# Recognition of an HNH domain-containing protein by a nanobody

The site on this HNH domain-containing protein from a Bacteroidota bacterium posed a mixed chemical problem. Its strands presented aliphatic side chains, while the adjoining loops carried lysines, histidines and backbone polar groups. A binder had to cover the nonpolar surface while making up for any hydrogen bonds to water that it displaced.

Target sequence: MKENDFLCPQCRGQLKPNNKIIFSVKTKDGSVGLMLLSPHLGEYSVVKHKSFKLIDGEHLEVYCPICHENLGDQHEHKDLAKVLMINGEDKEYEIVFSLIVGQKCTYKVLGEDVEPFGEDADEYFNFWGEAPAY

Starting nanobody sequence: QVQLVETGGGLVQPGGSLKLSCAASGSSIDDYFMGWYRQAPGKQRELVATMIDDDTTFSEDSVKGRFTISRDNAKNTVYLQMNSLKPEDTAVYYCNAISQLGDPGNYWGQGTQVTVSS

Folding the sequences together gives this model.
């Protein structure tokens, strides 16, 4: 059974070399770190260096570690970023997620179809219009 | 601004070993998150191994136990020791530096070809 691949929307480099998605991250105070995130939509575990501090509610800058593209620039909403996901049937989705520390929302997008994940998913329903359609 | 030059690639038989070197100039490697990436023909570039901090590294699942990233600060050089090589490891290998200071800069070497074939 094929696992999902996660790609940078700019360079299409592989972001999931193991069972973790890797990003370069900059905090508001200018600290830079690497973060490893769950590839399972709706899970929000983080692996990072213990001295790299994240503050709930802080807006992060998130970069592709391969091409250095700011992944927030890949989406219209300032608090949301985008990567690509290719599922086991080779369908390509946009995966939209929050740049706000502690905000647990993720959106799997294919054309006009938006599938929300996470307990904070209603935070952006106004951006998607009415509630996401099936 | 850092400049990176990879060496040590080549043709090797399955089960063999290679050690890649990434010599840095212009800045100290201490100022960067150093890593190795690879790109096989027809595939996306992917992380092979990276140094998260002095004591912690992360590596691709298929290379765990076989590849080891290390550094020599006196020589301003990062290494990738590759053991038990498989044909699937055939790729161009790239050294990468991500700035730890200010705006994150992202710097690449030219790449070195590794070919695993009988």
């Amino acid at each position: 059974m094929k696992e999902n691949d996660f790609l940078c929307p700019q360079c299409r480099g592989q972001l999931k070399p193991n069972n973790k998605i890797i990003f370069s991250v900059k905090t508001k105070d200018g600290s830079v770190g690497l973060m490893l995130l769950s590839p399972h939509l709706g899970e929000y575990s983080v692996v990072k260096h213990k001295s790299f501090k994240l503050i709930d509610g802080e807006h992060l800058e998130v970069y592709c570690p391969i091409c250095h593209e700011n992944l927030g620039d890949q989406h219209e909403h300032k608090d949301l970023a985008k990567v690509l996901m290719i599922n086991g049937e080779d369908k390509e989705y946009e995966i939209v997620f929050s740049l706000i520390v502690g905000q647990k929302c993720t959106y799997k997008v294919l054309g006009e179809d938006v599938e929300p994940f996470g307990e904070d998913a209603d935070e952006y329903f106004n951006f998607w219009g009415e509630a996401p359609a099936y | 601004q850092v400049q990176l030059v990879e060496t040590g690639g080549g043709l090797v038989q399955p089960g063999g070993s290679l050690k890649l070197s990434c010599a840095a100039s212009g800045s100290s490697i201490d100022d960067y998150f150093m890593g190795w990436y690879r790109q096989a023909p027809g595939k996306q570039r992917e992380l092979v191994a990276t140094m998260i901090d002095d004591d912690t590294t992360f590596s691709e699942d298929s290379v765990k136990g076989r590849f080891t990233i290390s550094r020599d600060n006196a020589k301003n050089t990062v290494y990738l020791q590759m053991n038990s090589l498989k044909p699937e490891d055939t790729a161009v290998y790239y050294c990468n530096a991500i700035s730890q200071l200010g705006d994150p800069g992202n710097y690449w070497g030219q790449g070195t070809q590794v070919t695993v074939s009988s």

All structures and binding outcomes here were computed predictions, not measurements. Residues are numbered sequentially along each chain, not by an antibody scheme.

In the starting model, the nanobody's CDR1 lay over target Val32 to Leu34, CDR2 stretched from target Asn18 to His49, and CDR3 reached the target loop from Pro65 to His68. Framework residues also joined the interface. Each design was made from, and compared with, the best one so far, called the incumbent.

## Q100M

The first substitution put methionine in place of CDR3 Gln100, which only grazed target Val32. Relative to the starting nanobody, Q100M was predicted to bind far better, and it became the incumbent.

Met100 formed a backbone-to-backbone hydrogen bond with target Val32. Distant contacts shifted too: binder Ile52, Phe58 and Asp61 gained interactions with target Leu34, Ile22 and Pro17, respectively, while some others lapsed. Since glutamine has the same backbone groups, the less polar side chain probably helped indirectly, by letting the loop settle against the strand.

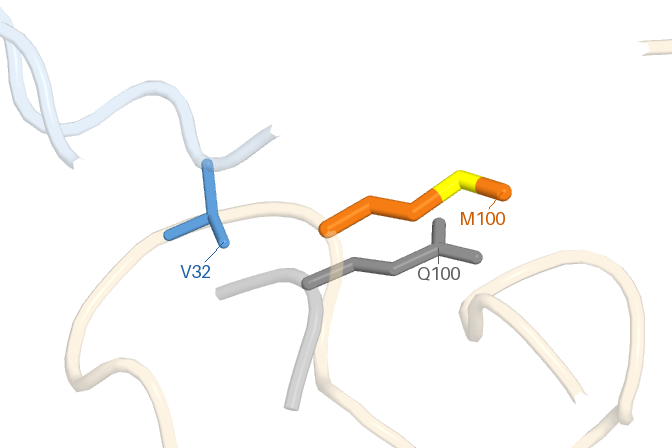
Q100M beside target Val32, with the old side chain in gray, the new one in orange and the target in blue. Dashes in these pictures mark polar contacts in a single prediction; only those that persist from model to model count as bonds in the text.

## F58Y

Phe58 of CDR2, which rested against target Pro17, Asn18, Lys20, Ile22 and Leu36, was changed to tyrosine. After F58Y, the nanobody was expected to bind much more loosely, so phenylalanine stayed.

Tyr58 lost touch with target Pro17 and Ile22, and the backbone hydrogen bonds of binder Asp61 and Met100 disappeared. The largely nonpolar niche may have been unable to take a hydroxyl without displacing the binder.

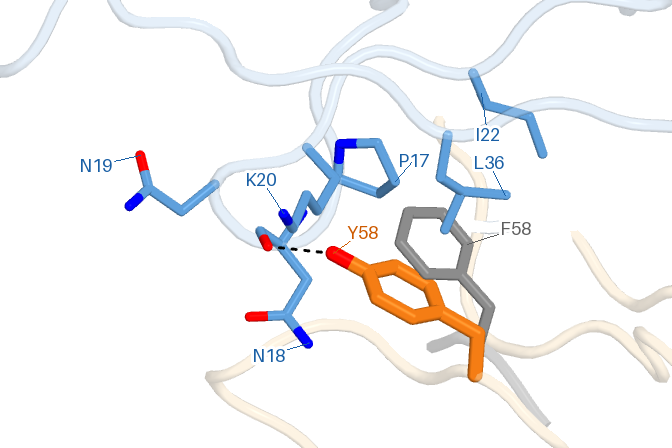
F58Y among target Pro17, Asn18, Asn19, Lys20, Ile22 and Leu36.

## F33V

In CDR1, valine replaced Phe33, whose ring lay on target Gly33 and Leu34. The prediction was that F33V greatly weakened binding, and it was dropped.

Val33 still met target Leu34 but fell short of Gly33. Glycine leaves a strand's backbone open to a flat ring, and a short, branched side chain probably could not cover it. A new salt bridge from binder Asp55 to target Lys50 did not compensate.

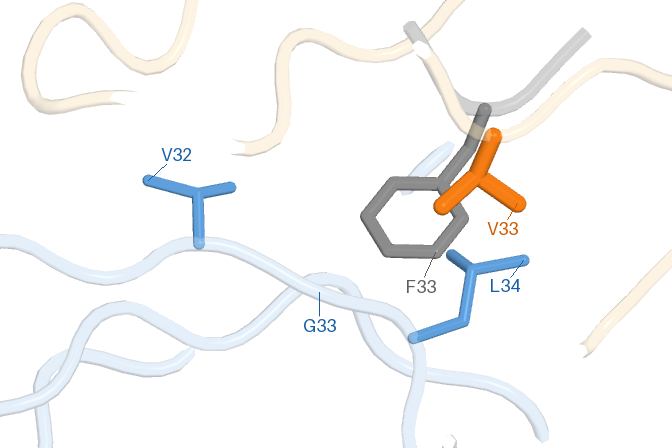
F33V over target Val32, Gly33 and Leu34.

## S59T

Ser59 of CDR2, hydrogen-bonded through its backbone to target Asn18, became threonine. The computed effect on affinity was strongly detrimental, and serine was retained.

Thr59 kept that bond, but backbone pairings were lost between binder Asp61 and target Pro17 and between binder Gly102 and target Gly30, while other contacts formed. Threonine's branch may have altered how the binder sat, though the local contacts did not explain so large a penalty.

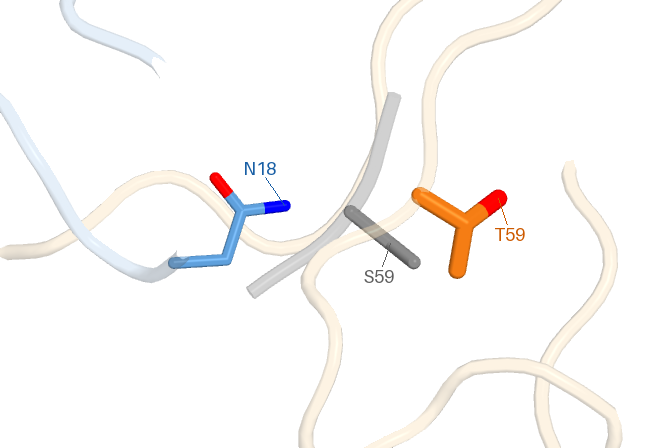
S59T next to target Asn18.

## I52Y and S59L

This design changed binder Ile52, which touched target Leu34 and Leu36, to tyrosine, and binder Ser59, the partner of target Asn18, to leucine. Relative to the incumbent, the pair was predicted to bind far worse and was discarded.

The variant could not be placed reliably on the target, so its contacts were unknown. Both substitutions added bulk, making crowding plausible, but neither could be blamed alone.

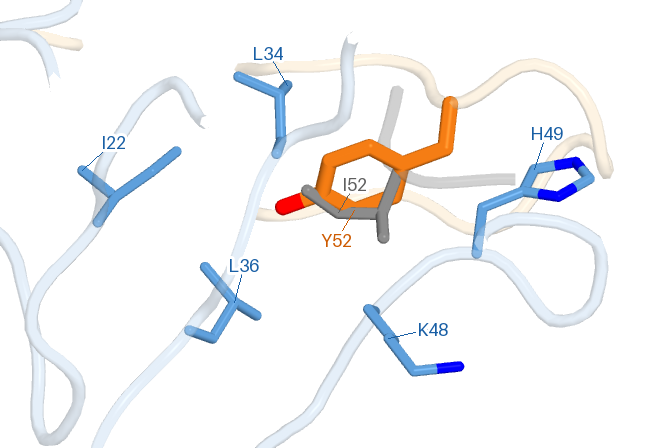
I52Y, with the variant laid onto the earlier design's pose, near target Ile22, Leu34, Leu36, Lys48 and His49.

## L101R

Arginine replaced CDR3 Leu101, which brushed target Gly30, Ser31 and Val32. After L101R, the nanobody was expected to bind more tightly, and this design became the incumbent.

Arg101 hydrogen-bonded to target Ser31 and to the backbone of target Asp29. A long, flexible side chain probably fitted this turn in the target better than leucine's shorter, forked one. This design alone could not separate the value of that fit from that of the hydrogen bonds.

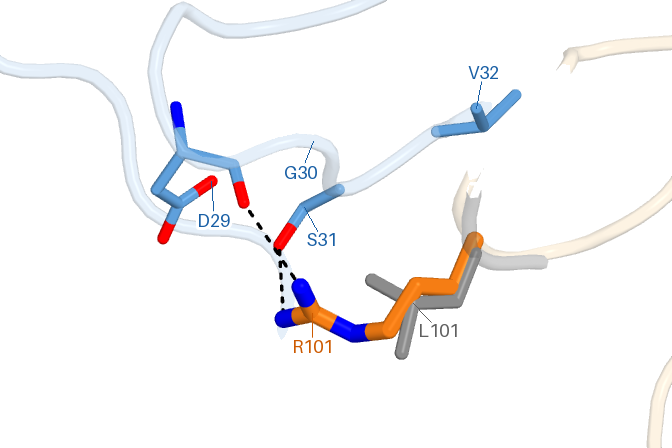
L101R alongside target Asp29, Gly30, Ser31 and Val32.

## F33Y

Binder Phe33, now in contact with target Val32, Gly33 and Leu34, was changed to tyrosine. The modelling suggested that F33Y strengthened binding, and it was carried forward.

Tyr33 preserved the ring's packing, reached target His49 and hydrogen-bonded to the backbone of target Val32. The hydroxyl apparently found a partner without pulling the ring off the strand, offsetting the cost of leaving water.

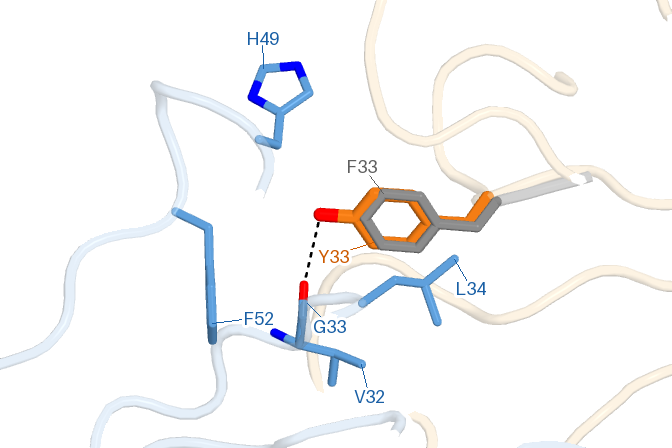
F33Y with target Val32, Gly33, Leu34, His49 and Phe52.

## I52W

Tryptophan took the place of binder Ile52, which sat against target Leu34, Leu36 and Lys48. The predicted effect on affinity was severely detrimental, and the incumbent stood.

Trp52 kept those neighbours and added target His49. However, binder Asp53 lost its packing against that histidine, and binder Phe58 parted from target Lys20 and Ile22. Despite gains elsewhere, the large indole seemed to fit only at the expense of the surrounding CDR2 contacts.

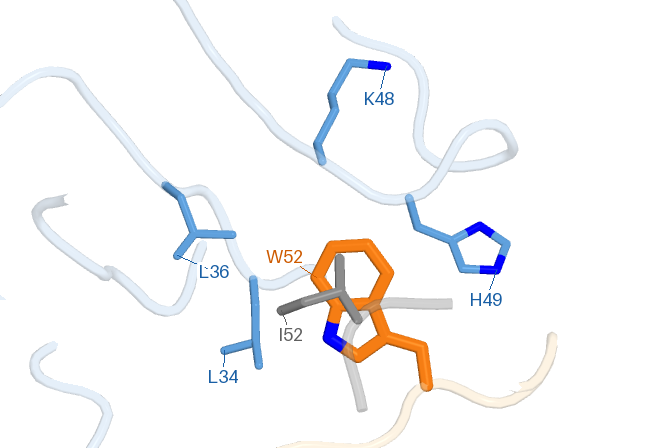
I52W among target Leu34, Leu36, Lys48 and His49.

## Y33W

Binder Tyr33, which covered target Val32 to Leu34 and touched His49, was enlarged to tryptophan. Compared with the incumbent, Y33W was predicted to bind far worse, so tyrosine remained.

Trp33 still hydrogen-bonded to the backbone of target Val32 but no longer packed against Val32 or Leu34. Binder Ile52 and Phe58 also lost contacts. Together with the valine result, this suggested that a single six-membered ring best matched the space.

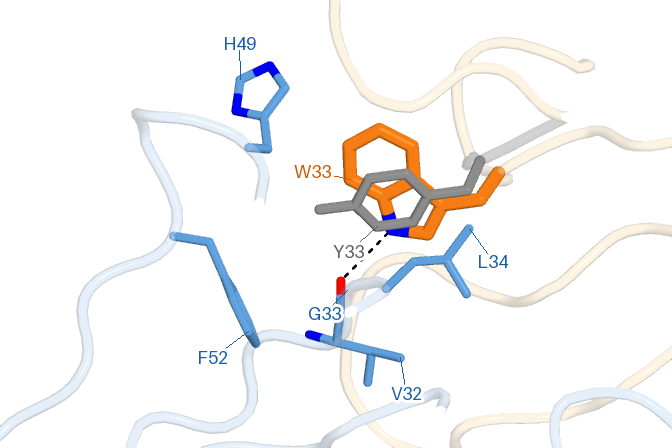
Y33W with target Val32, Gly33, Leu34, His49 and Phe52.

## R101M

Methionine replaced binder Arg101, the hydrogen-bond partner of target Asp29 and Ser31. After R101M, the nanobody was expected to bind about as before, and the incumbent kept its arginine.

Met101 lay against target Gly30 and Ser31 without those hydrogen bonds. Positive charge therefore seemed dispensable. What arginine and methionine share, and leucine lacks, is a slender, flexible stem, which may have been the useful feature.

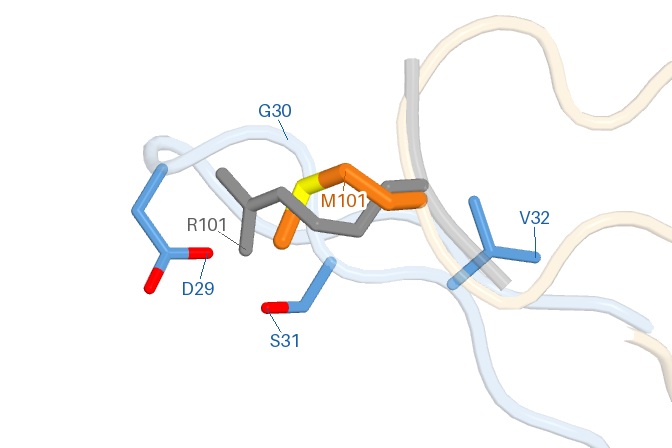
R101M alongside target Asp29, Gly30, Ser31 and Val32.

## G105H

Gly105 of CDR3, in only marginal contact with target His68, became histidine. The prediction was that G105H left binding essentially unchanged, and it was not adopted.

His105 hydrogen-bonded to target His68 through its backbone. The imidazole itself found no steady partner, which suggested that the position had room for a side chain but little use for this one.

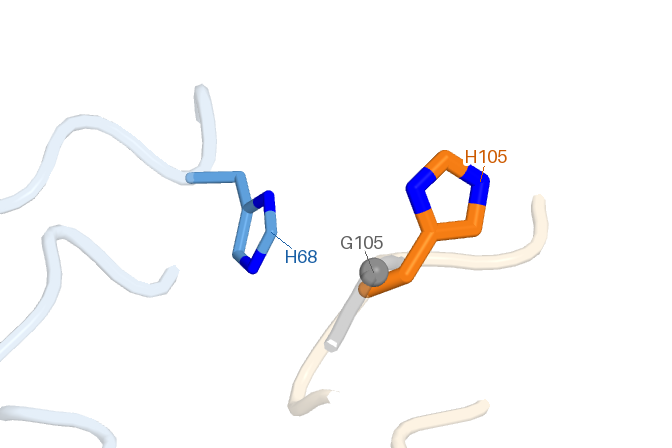
G105H next to target His68.

## D53E

Asp53 of CDR2, which leaned on target His49, was lengthened to glutamate. The computed effect on affinity was strongly detrimental, and aspartate was kept.

Glu53 still touched target His49 and added a hydrogen bond to the backbone of Lys50, while binder Phe58 lost target Ile22. The extra methylene may have nudged CDR2 out of place, although these small changes hardly accounted for the size of the drop.

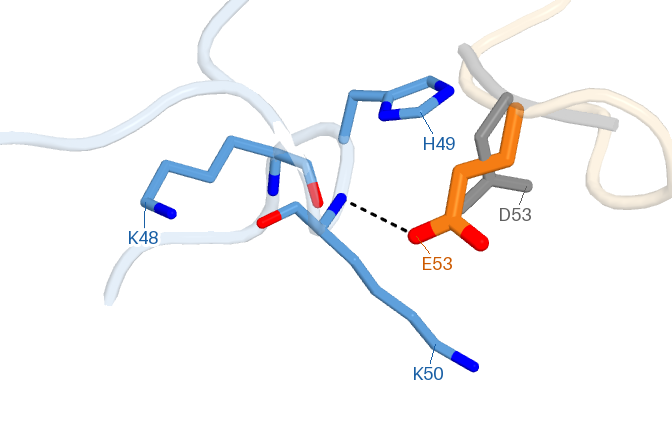
D53E near target Lys48, His49 and Lys50.

## T56I and S99P

Isoleucine replaced CDR2 Thr56, which had no persistent target contact, and proline replaced CDR3 Ser99, which skimmed target Val32. Relative to the incumbent, the pair was predicted to bind better, and both were carried forward.

Ile56 packed against target Val47, and binder Asp54 gained a salt bridge to target Lys50. Pro99 touched the target as lightly as serine had. Added nonpolar contact or a stiffer CDR3 could have helped, but this design did not distinguish them.

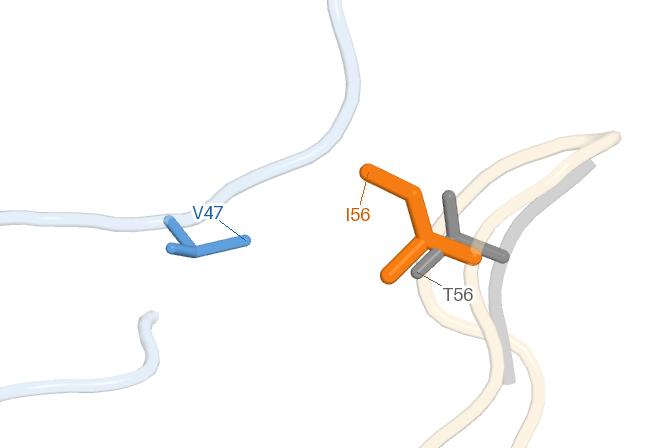
T56I beside target Val47.

## M100F

Binder Met100, paired through its backbone with target Val32, became phenylalanine. After M100F, the nanobody was expected to bind much as before, and methionine stayed.

Phe100 preserved the backbone bond, although binder Leu47 lost its contact with target Pro17 and binder Asn106 its hydrogen bond to target Ile66. The similar showing of such different shapes suggested that nonpolar character mattered more here than exact fit.

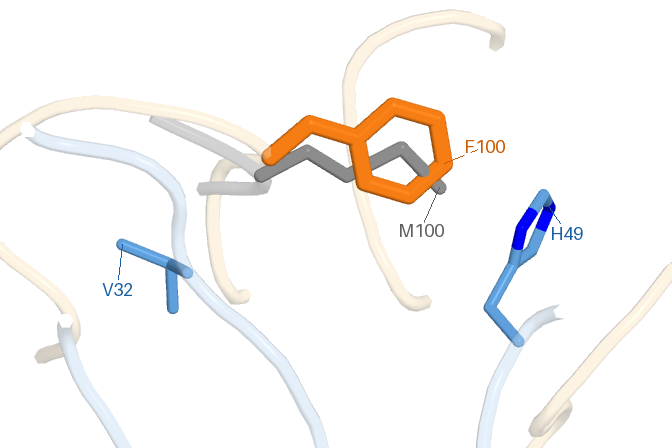
M100F with target Val32 and His49.

## I52F and F58L

Binder Ile52, on target Leu34, Leu36 and Lys48, became phenylalanine, while binder Phe58, in the niche bounded by target Pro17, Ile22 and Leu36, became leucine. The modelling indicated that the pair greatly weakened binding, and neither was kept.

Binder Phe52 added a contact with target Val47, but Leu58 retained only target Asn18 and Leu36. Polar links from binder Asp53 and Asp54 to target Lys50 were also lost. An underfilled niche, crowding at position 52, or both could have been responsible.

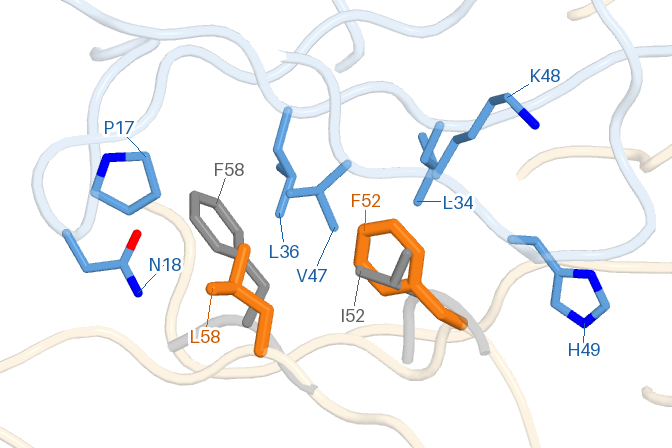
I52F and F58L among target Pro17, Asn18, Leu34, Leu36, Val47, Lys48 and His49.

## I56V

Binder Ile56, which touched target Val47, was shortened to valine. No appreciable effect on affinity was predicted, and isoleucine remained.

Val56 made no lasting contact with the target, so packing against Val47 appeared dispensable. The earlier joint gain may have come from Pro99 or from removing threonine's hydroxyl, but neither was tested alone.

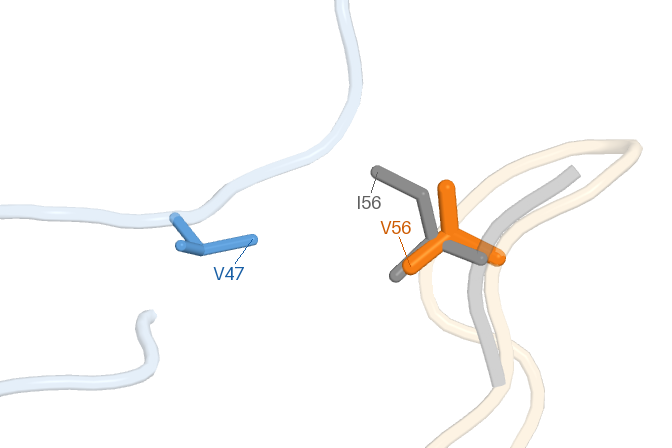
I56V beside target Val47.

## I52K

Lysine replaced binder Ile52 at its seat on target Leu34, Leu36 and Lys48. Relative to the incumbent, I52K was predicted to bind far worse and was rejected.

The nanobody adopted a different pose, in which Lys52 had no stable target partner. Burying a positive charge against leucines and near another lysine was probably too costly. With the aromatic variants, this pointed to a position needing a compact, nonpolar side chain.

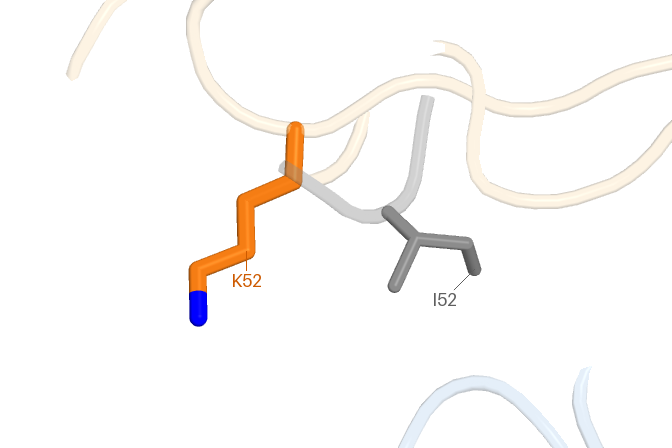
I52K, with the old binder laid onto the new pose and no target residue close enough to be drawn.

## The resulting nanobody

The best design overall carried F33Y, T56I, S99P, Q100M and L101R. It was predicted to bind far better than the starting nanobody, and its interface was modelled with confidence.

Final sequence: QVQLVETGGGLVQPGGSLKLSCAASGSSIDDYYMGWYRQAPGKQRELVATMIDDDITFSEDSVKGRFTISRDNAKNTVYLQMNSLKPEDTAVYYCNAIPMRGDPGNYWGQGTQVTVSS

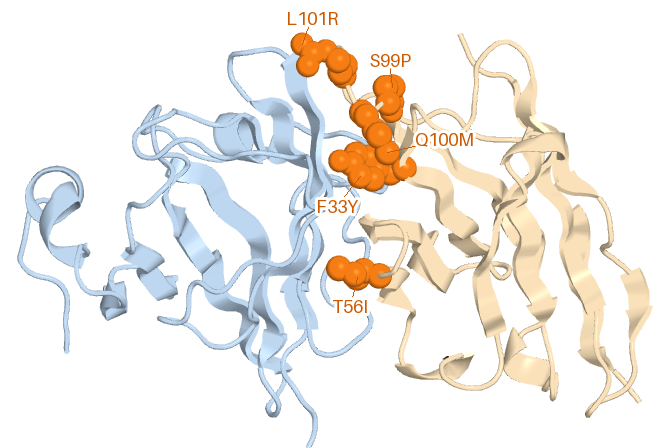
The whole final complex, with the target pale blue, the binder pale orange and the side chains that differ from the start as orange spheres.

## What the target asked of a binder

The predictions favored closely sized side chains over the target's strands. Tyrosine suited binder position 33, covering target Gly33 and Leu34 while bonding to the Val32 backbone. Isoleucine suited position 52, on target Leu34 and Leu36, and phenylalanine suited position 58, between target Pro17, Ile22 and Leu36. Nearby, they favored a small serine at 59 and a short aspartate at 53, which joined binder Asp54 in engaging target Lys50.

CDR3 was more permissive, perhaps because much of its contact ran through backbone hydrogen bonds. The predictions favored a nonpolar residue at 100 and a long, flexible one at 101, charged or not. Pro99 was supported only together with an aliphatic residue at 56. Binder Pro104 and Asn106 held the target's Pro65 to His68 loop but were never varied.

The changes to avoid, by these predictions, were valine or tryptophan at 33, bulk or positive charge at 52, a hydroxyl on the ring at 58, and even one added carbon at 53 or 59. Several of these made new contacts while disturbing established ones, so a substitution was best judged across the whole interface.